Interviewer: The starting design is an 80-residue minibinder against a DUF1788 domain-containing protein from Bacillota.

Target: MMSNIEERLDQMEMFIKKPSFRQTKGKANEVNYWVFDYAPEDELIVRNRISCLKKKNLKEMDGFELVVYDLYDLIIDHLQKKNFMEKCYAQEEKRGIKKLQDAIRHTLKITDKENLLVQYITEHTAENAVVFLIGVGKCFPLLQAPEVFNKILYNMPQTFASVPMVLFYPGTYTEQELIIFNEYPEDNYYRAFRLVR

Starting design: MEELIEAVAEELVELLKIYEKPGKLDTKKIKKEIKKILKEQIKKKKKKRFSYLDLLNMFKKGDNYDKLIKLLKKYLIKKK

A model of the two together, with the target as the first chain:
């Protein structure tokens, strides 16, 4: 059964406005991570609704601050701060896209607990917030966006456990794609839930 | 410079294939239009040297992305 994207976005808006959306669900390592998947042809409709929601968000009236991060823009901004663009010229000239990808991962500390994107998000996100992560398609092919998202989720501080993070994903999410493991399955187990069917 | 423009245009075409359903993207036409836009933007800028990422960001950074997706819609070949 096909869903109307506008109806699905209305349902999403309803869910994020509930106070319970910003509450931990009980277990010590439980986190509040979500995916809103959508057909890629709906990209502009989704992006426009997010822009409208951000513009209309009033902390005092809504009870939360909506914070929107475009993953690609965030990555590029951090690379520019590191003067990485000059390094990119050299990597691209050698036609080593894999080496460029590896250099970006290393520069941003993507796989480390000191992940620079995590640091930025924690510094700029109030604890009474709802976080939207957008721009997933823009990261191709420089970074594998699902991997980057998983590393952000894995490294977010526990003090942000009640802050919902919603990934806007252009494709079909099967809940198997963003399951987060460490190397020992008995330790921590995180997964992002599909926000709207 | 021409080789860089070609590489960036090809990259952007591959990105846009994510969005081509339910139709099929006219890759030749959209690639040509992307290259035209890149050349126009390069002439407008005072900068004499452009990286691969500089050119990608003319389409991927910020609001430029919305314009790229709108451009995609012009070059979809729909199934009859």

How does the binder sit?

Designer: Its first helix meets target Pro40, Phe140 and Pro141. Its third helix and flanking loops cover target Tyr72, Met85, Tyr89 and Lys138, and its fourth helix lies against target Glu43 and Leu44. All structures and outcomes here are computed predictions, not measurements. Each variant is made from and compared with the baseline, the best design so far.

Interviewer: What happens with binder Asn57 to Tyr and Lys61 to Asn?

Designer: Asn57 hydrogen-bonds to target Tyr72, while Lys61 rests on target Asp73 and Ile76 and forms a salt bridge with Asp77. Predicted affinity falls sharply, and no reliable pose emerges. Crowding or the lost positive charge could be responsible.

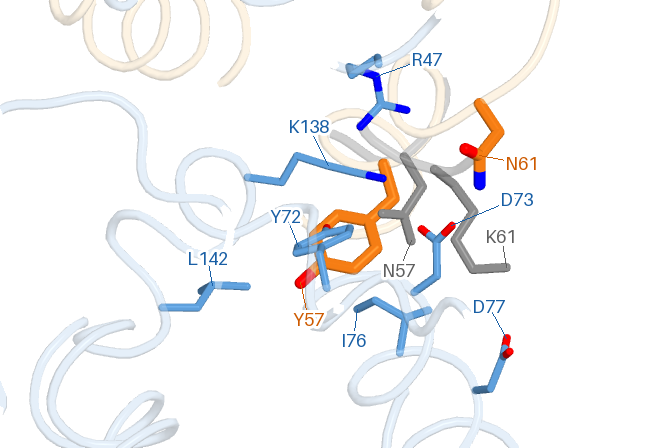
Asn57 to Tyr and Lys61 to Asn are overlaid on the baseline pose, with old side chains gray, new ones orange and target residues, including Tyr72 and Asp77, blue. These views use one predicted model apiece and draw its polar contacts as dashes; the text goes by what most predictions agree on, which may be fewer bonds.

Interviewer: And binder Phe50 to Tyr with Asp66 to Glu?

Designer: Phe50 grazes target Tyr89; Asp66 contacts target Leu44 and pairs with Arg47. Predicted affinity falls, with the placement uncertain. Glutamate keeps the charge, so its length or the tyrosine's hydroxyl may be at fault.

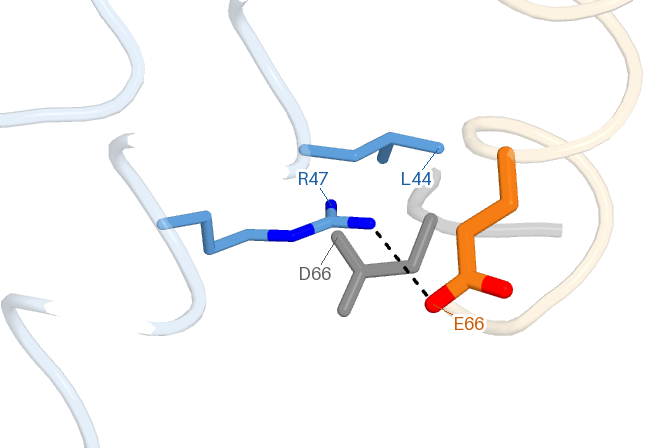
Asp66 to Glu is shown beside target Leu44 and Arg47.

Interviewer: What about binder Glu11 to Trp and Asn57 to Phe?

Designer: Glu11 lies against target Pro141, and Asn57 bonds to target Tyr72. There is a large fall in predicted affinity and no dependable pose. Both variants with a ring at position 57 fare badly, hinting that a small polar group fits better, but each includes another substitution.

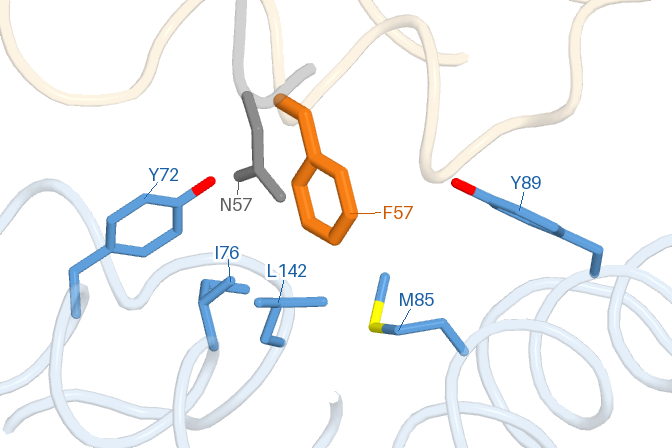
Asn57 to Phe appears near target Tyr72, Ile76 and Met85.

Interviewer: How does the binder fare with Asp54 to Leu and Lys60 to Trp?

Designer: Asp54 only brushes target Met85 and Tyr89. Lys60 lies along target Tyr72 and Lys138, hydrogen-bonding to the backbone of Lys138 and Phe140. Predicted affinity falls steeply. The new contacts are unresolved, though a rigid indole probably cannot reproduce lysine's bonds.

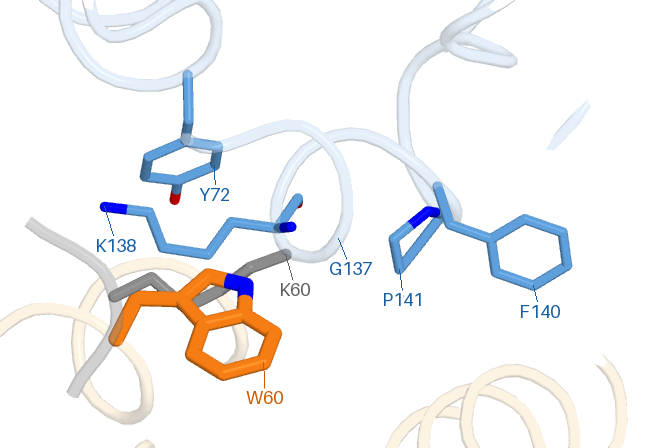
Lys60 to Trp is drawn with target Tyr72, Lys138 and Phe140.

Interviewer: What does binder Ile69 to Val do alone?

Designer: Ile69 sits against target Glu43 and Leu44. Predicted affinity falls a long way, and the binder cannot be placed reliably. Valine is just one carbon smaller, which suggests that this spot needs filling closely.

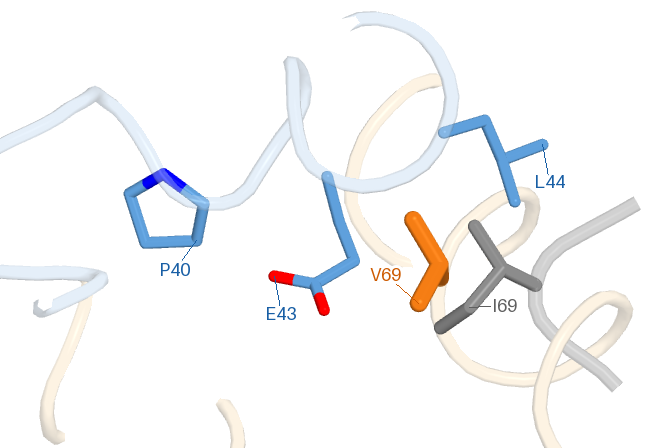
Ile69 to Val is shown with target Pro40, Glu43 and Leu44.

Interviewer: Suppose the binder takes Tyr52 to Gln and Asp54 to Ala?

Designer: Tyr52 leans on target Glu92 and bonds to it through its own backbone; Asp54 skims target Met85 and Tyr89. The fall in predicted affinity is large. Lost aromatic packing is a plausible cause, but there is no trustworthy pose to check.

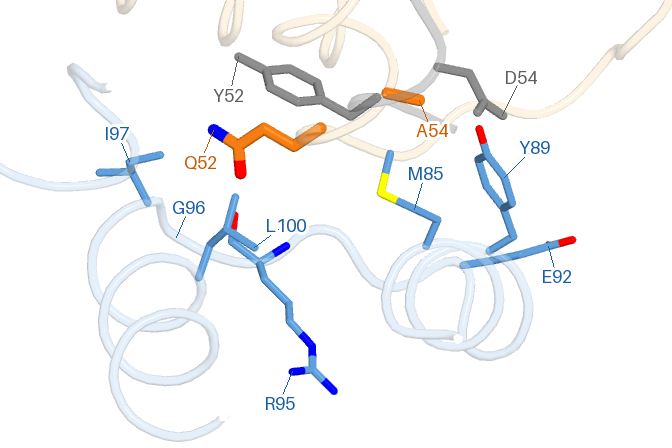
Tyr52 to Gln and Asp54 to Ala appear with target Tyr89, Glu92 and Ile97.

Interviewer: And binder Ser51 to Met with Asp66 to Gln?

Designer: Ser51 touches target Tyr89, and Asp66 has its salt bridge to target Arg47. Predicted affinity falls, leaving the pose in doubt. Neutral glutamine cannot keep an ion pair, though methionine's bulk could matter too.

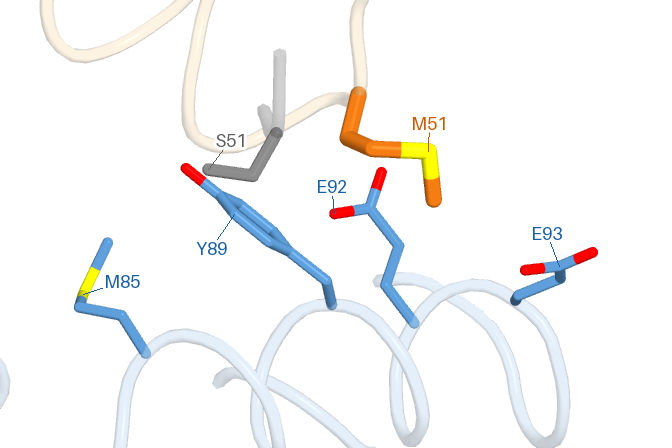
Ser51 to Met is drawn near target Tyr89, Glu92 and Glu93.

Interviewer: What comes of binder Leu53 to Asp and Leu56 to Phe?

Designer: Leu53 nestles against target Met85 and Cys88, while Leu56 scarcely reaches target Tyr72. Predicted affinity falls heavily, without a settled pose. A charge on that greasy patch is likely costly, although the added ring may contribute.

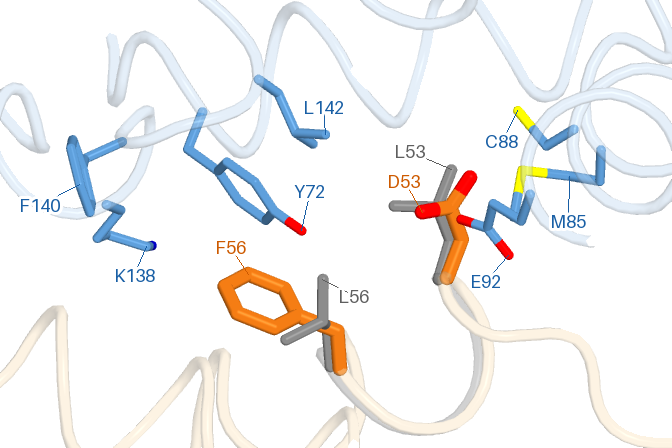
Leu53 to Asp and Leu56 to Phe are overlaid on the baseline pose near target Tyr72, Met85 and Cys88.

Interviewer: How about binder Lys61 to Leu?

Designer: Lys61 contacts target Asp73, Ile76 and Asp77. This substitution alone makes predicted affinity fall sharply, and the placement is unclear. Neither leucine nor the earlier asparagine offers a positive charge, which these target aspartates seem to favor.

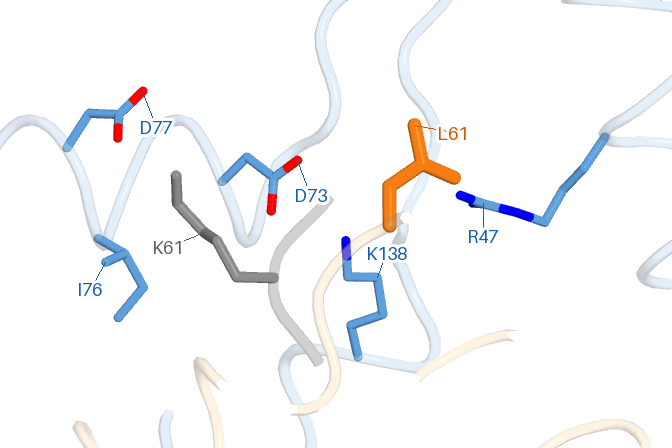
Lys61 to Leu is overlaid on the baseline pose beside target Asp73, Ile76 and Asp77.

Interviewer: And binder Lys60 to Tyr?

Designer: Lys60 supplies those hydrogen bonds to the target backbone at Lys138 and Phe140. Predicted affinity falls. The tyrosine rests on target Tyr72, Lys138 and Pro141 without making the bonds, and binder Lys61 slips off target Ile76. New contacts elsewhere, including a salt bridge from Lys61 to target Asp73, apparently do not compensate.

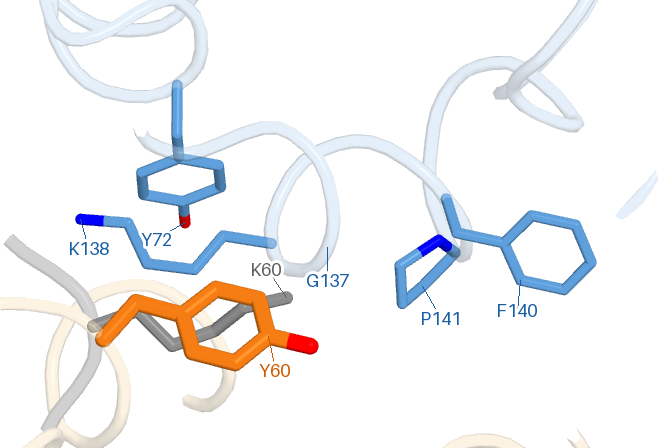
Lys60 to Tyr appears among target Tyr72, Lys138, Phe140 and Pro141.

Interviewer: What of binder Asp54 to Leu with Tyr65 to Trp?

Designer: Asp54 is at the fringe of target Met85 and Tyr89; Tyr65 meets target Glu43, Arg47 and Lys138. Predicted affinity falls far, with no clear pose. Tryptophan may be too large, but every variant replacing Asp54 also fares badly, so the cause stays open.

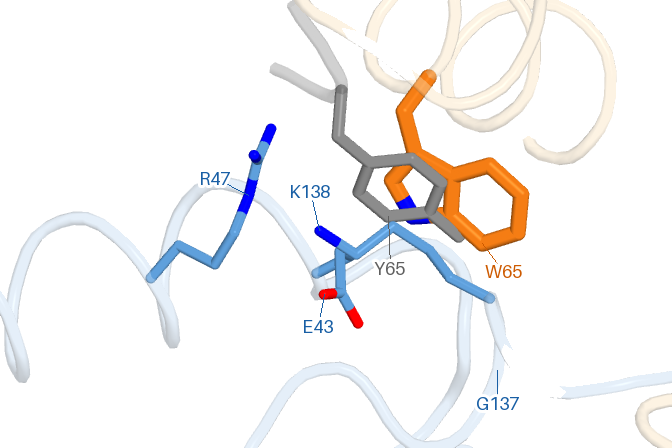
Tyr65 to Trp is shown with target Glu43, Arg47 and Lys138.

Interviewer: What happens with binder Leu72 to Met?

Designer: Leu72 has no consistent contact with the target. Predicted affinity rises sharply, and this variant becomes the baseline. Methionine has no consistent contact either. Binder Lys73 gains a hydrogen bond to the backbone of target Glu41, but binder Glu20 nears that residue's like charge and binder Tyr65 loses its packing against target Glu43. Flexible methionine may let the fourth helix settle differently; the contacts alone do not explain so large a gain.

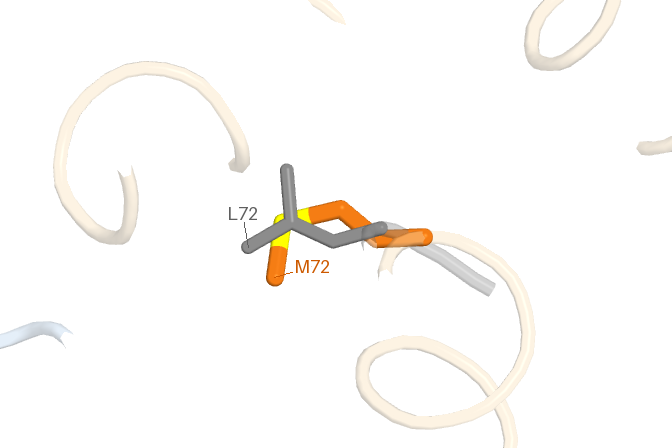
Leu72 to Met is shown with no target residue close enough to draw.

Interviewer: With Met72 in place, what about binder Lys73 to Ile?

Designer: Lys73 now bonds to the backbone of target Glu41. Predicted affinity falls steeply. Isoleucine touches target Leu44 instead, and binder Tyr19 picks up target Pro170. A long, positive side chain probably suits this acidic edge better than a branched hydrophobe.

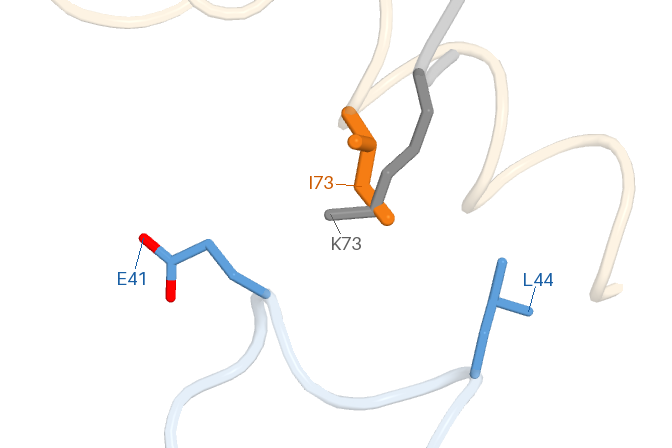
Lys73 to Ile is drawn beside target Glu41 and Leu44.

Interviewer: And binder Tyr52 to Ile together with Lys60 to Tyr?

Designer: Tyr52 rests on target Glu92, and Lys60 bonds to target Lys138 and Phe140. The result is a large fall in predicted affinity. The binder shifts, with Ile52 meeting target Ile97 and Leu100. Tyr60 bonds to the backbone of target Lys138 but not Phe140, and binder Asn57 loses its bond to target Tyr72. That weakened polar network may be the cost, consistent with Lys60 to Tyr alone.

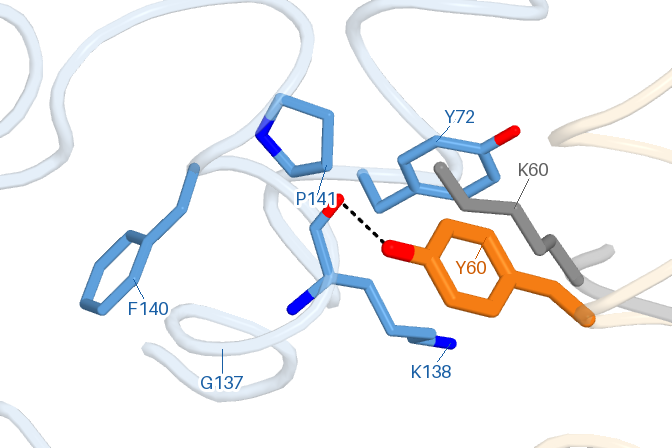
Lys60 to Tyr is shown near target Tyr72, Lys138 and Phe140.

Interviewer: How do binder Glu14 to Gly and Tyr19 to Trp fare?

Designer: Glu14 grazes target Phe140, while Tyr19 lies on target Pro40 and Glu43. Predicted affinity rises, so both substitutions join Met72 in the baseline. Gly14 makes no lasting contact, and Trp19 spans target Pro40, Gly137 and Pro170. Binder Leu15 moves from target Phe140 to Gly137 and Lys138, and binder Glu11 bonds to target Gln101. Binder Lys73 loses its hydrogen bond, so that bond appears dispensable. The broader ring plausibly covers the prolines better, but this variant cannot apportion the credit.

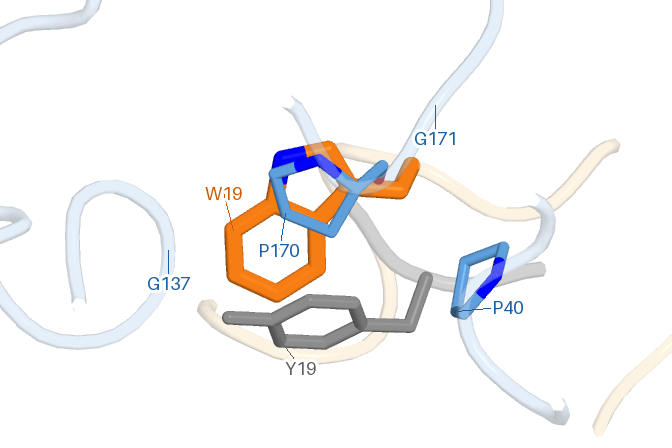
Tyr19 to Trp appears with target Pro40, Gly137 and Pro170, the old binder overlaid on the new pose.

Interviewer: What about binder Trp19 to Leu from there?

Designer: Trp19 covers target Pro40, Gly137 and Pro170. With leucine, predicted affinity falls. It keeps both prolines and adds target Phe140, but neither it nor binder Leu15 holds target Gly137, and the bond from binder Glu11 to target Gln101 disappears. This supports a contribution from tryptophan's broad face.

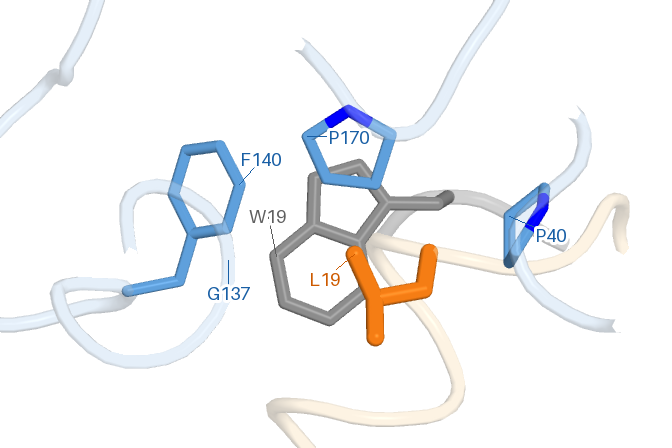
Trp19 to Leu appears with target Pro40, Phe140 and Pro170, the old binder overlaid on the new pose.

Interviewer: And binder Leu4 to Val?

Designer: Leu4 only skims target Glu92 and Ile97. Predicted affinity falls sharply. Valine still brushes Glu92, while binder Leu15 leaves target Gly137 and binder Lys24 loses a salt bridge with target Glu41. Local contacts explain little; valine, a poorer helix former, may unsettle the first helix.

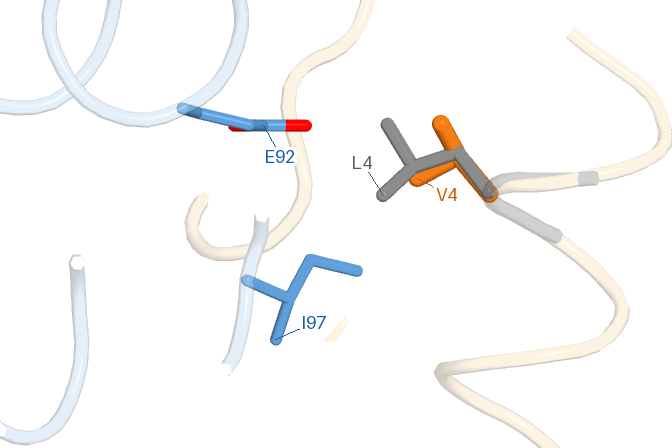
Leu4 to Val is drawn with target Glu92 and Ile97.

Interviewer: What do binder Leu53 to Ile and Lys70 to Met do?

Designer: In this baseline Leu53 fits against target Met85, Cys88 and Ile104, and Lys70 against target Leu44. Predicted affinity falls greatly. Ile53 retains only Met85, Met70 hardly reaches Leu44, and binder Lys24 and Leu76 lose contacts with target Glu41. Poorer packing at either substituted site could be responsible.

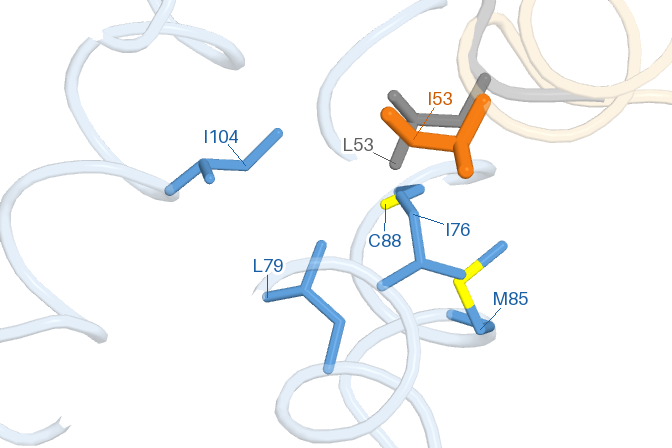
Leu53 to Ile is shown among target Met85, Cys88 and Ile104.

Interviewer: Which design comes out best overall?

Designer: The one carrying Glu14 to Gly, Tyr19 to Trp and Leu72 to Met. Its predicted affinity is far above the starting design's, and its interface is modelled with confidence, with binder Met72 now touching target Pro40.

Final design: MEELIEAVAEELVGLLKIWEKPGKLDTKKIKKEIKKILKEQIKKKKKKRFSYLDLLNMFKKGDNYDKLIKLMKKYLIKKK

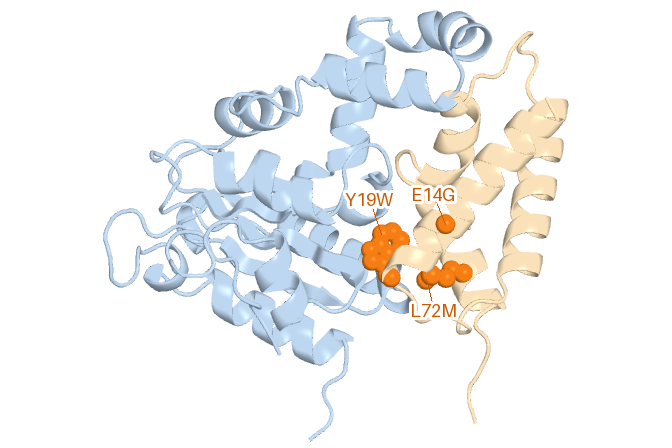
The final complex shows the target in pale blue and the binder in pale orange, with side chains that differ from the start as orange spheres.

Interviewer: So what does this target want from a binder?

Designer: The predictions favor a polar center: lysine at binder position 60 to bond with the target backbone at Lys138 and Phe140, lysine at 61 to pair with target Asp77, and probably asparagine at 57 for target Tyr72.

Around it they favor closely fitted packing, with tryptophan at binder position 19 across target Pro40, Gly137 and Pro170, and isoleucine at 69 against target Glu43 and Leu44. Binder Leu53 on the patch around target Met85 and binder Tyr52 near target Glu92 and Gln101 also look useful, though that evidence comes from paired substitutions. Binder Met72, Lys73 and Leu4 are preferred to the alternatives tried, even with modest target contact.

The predictions argue against aromatic rings in the polar center, removing the positive charges that face acidic target residues, and trimming hydrophobic side chains, even by a single carbon.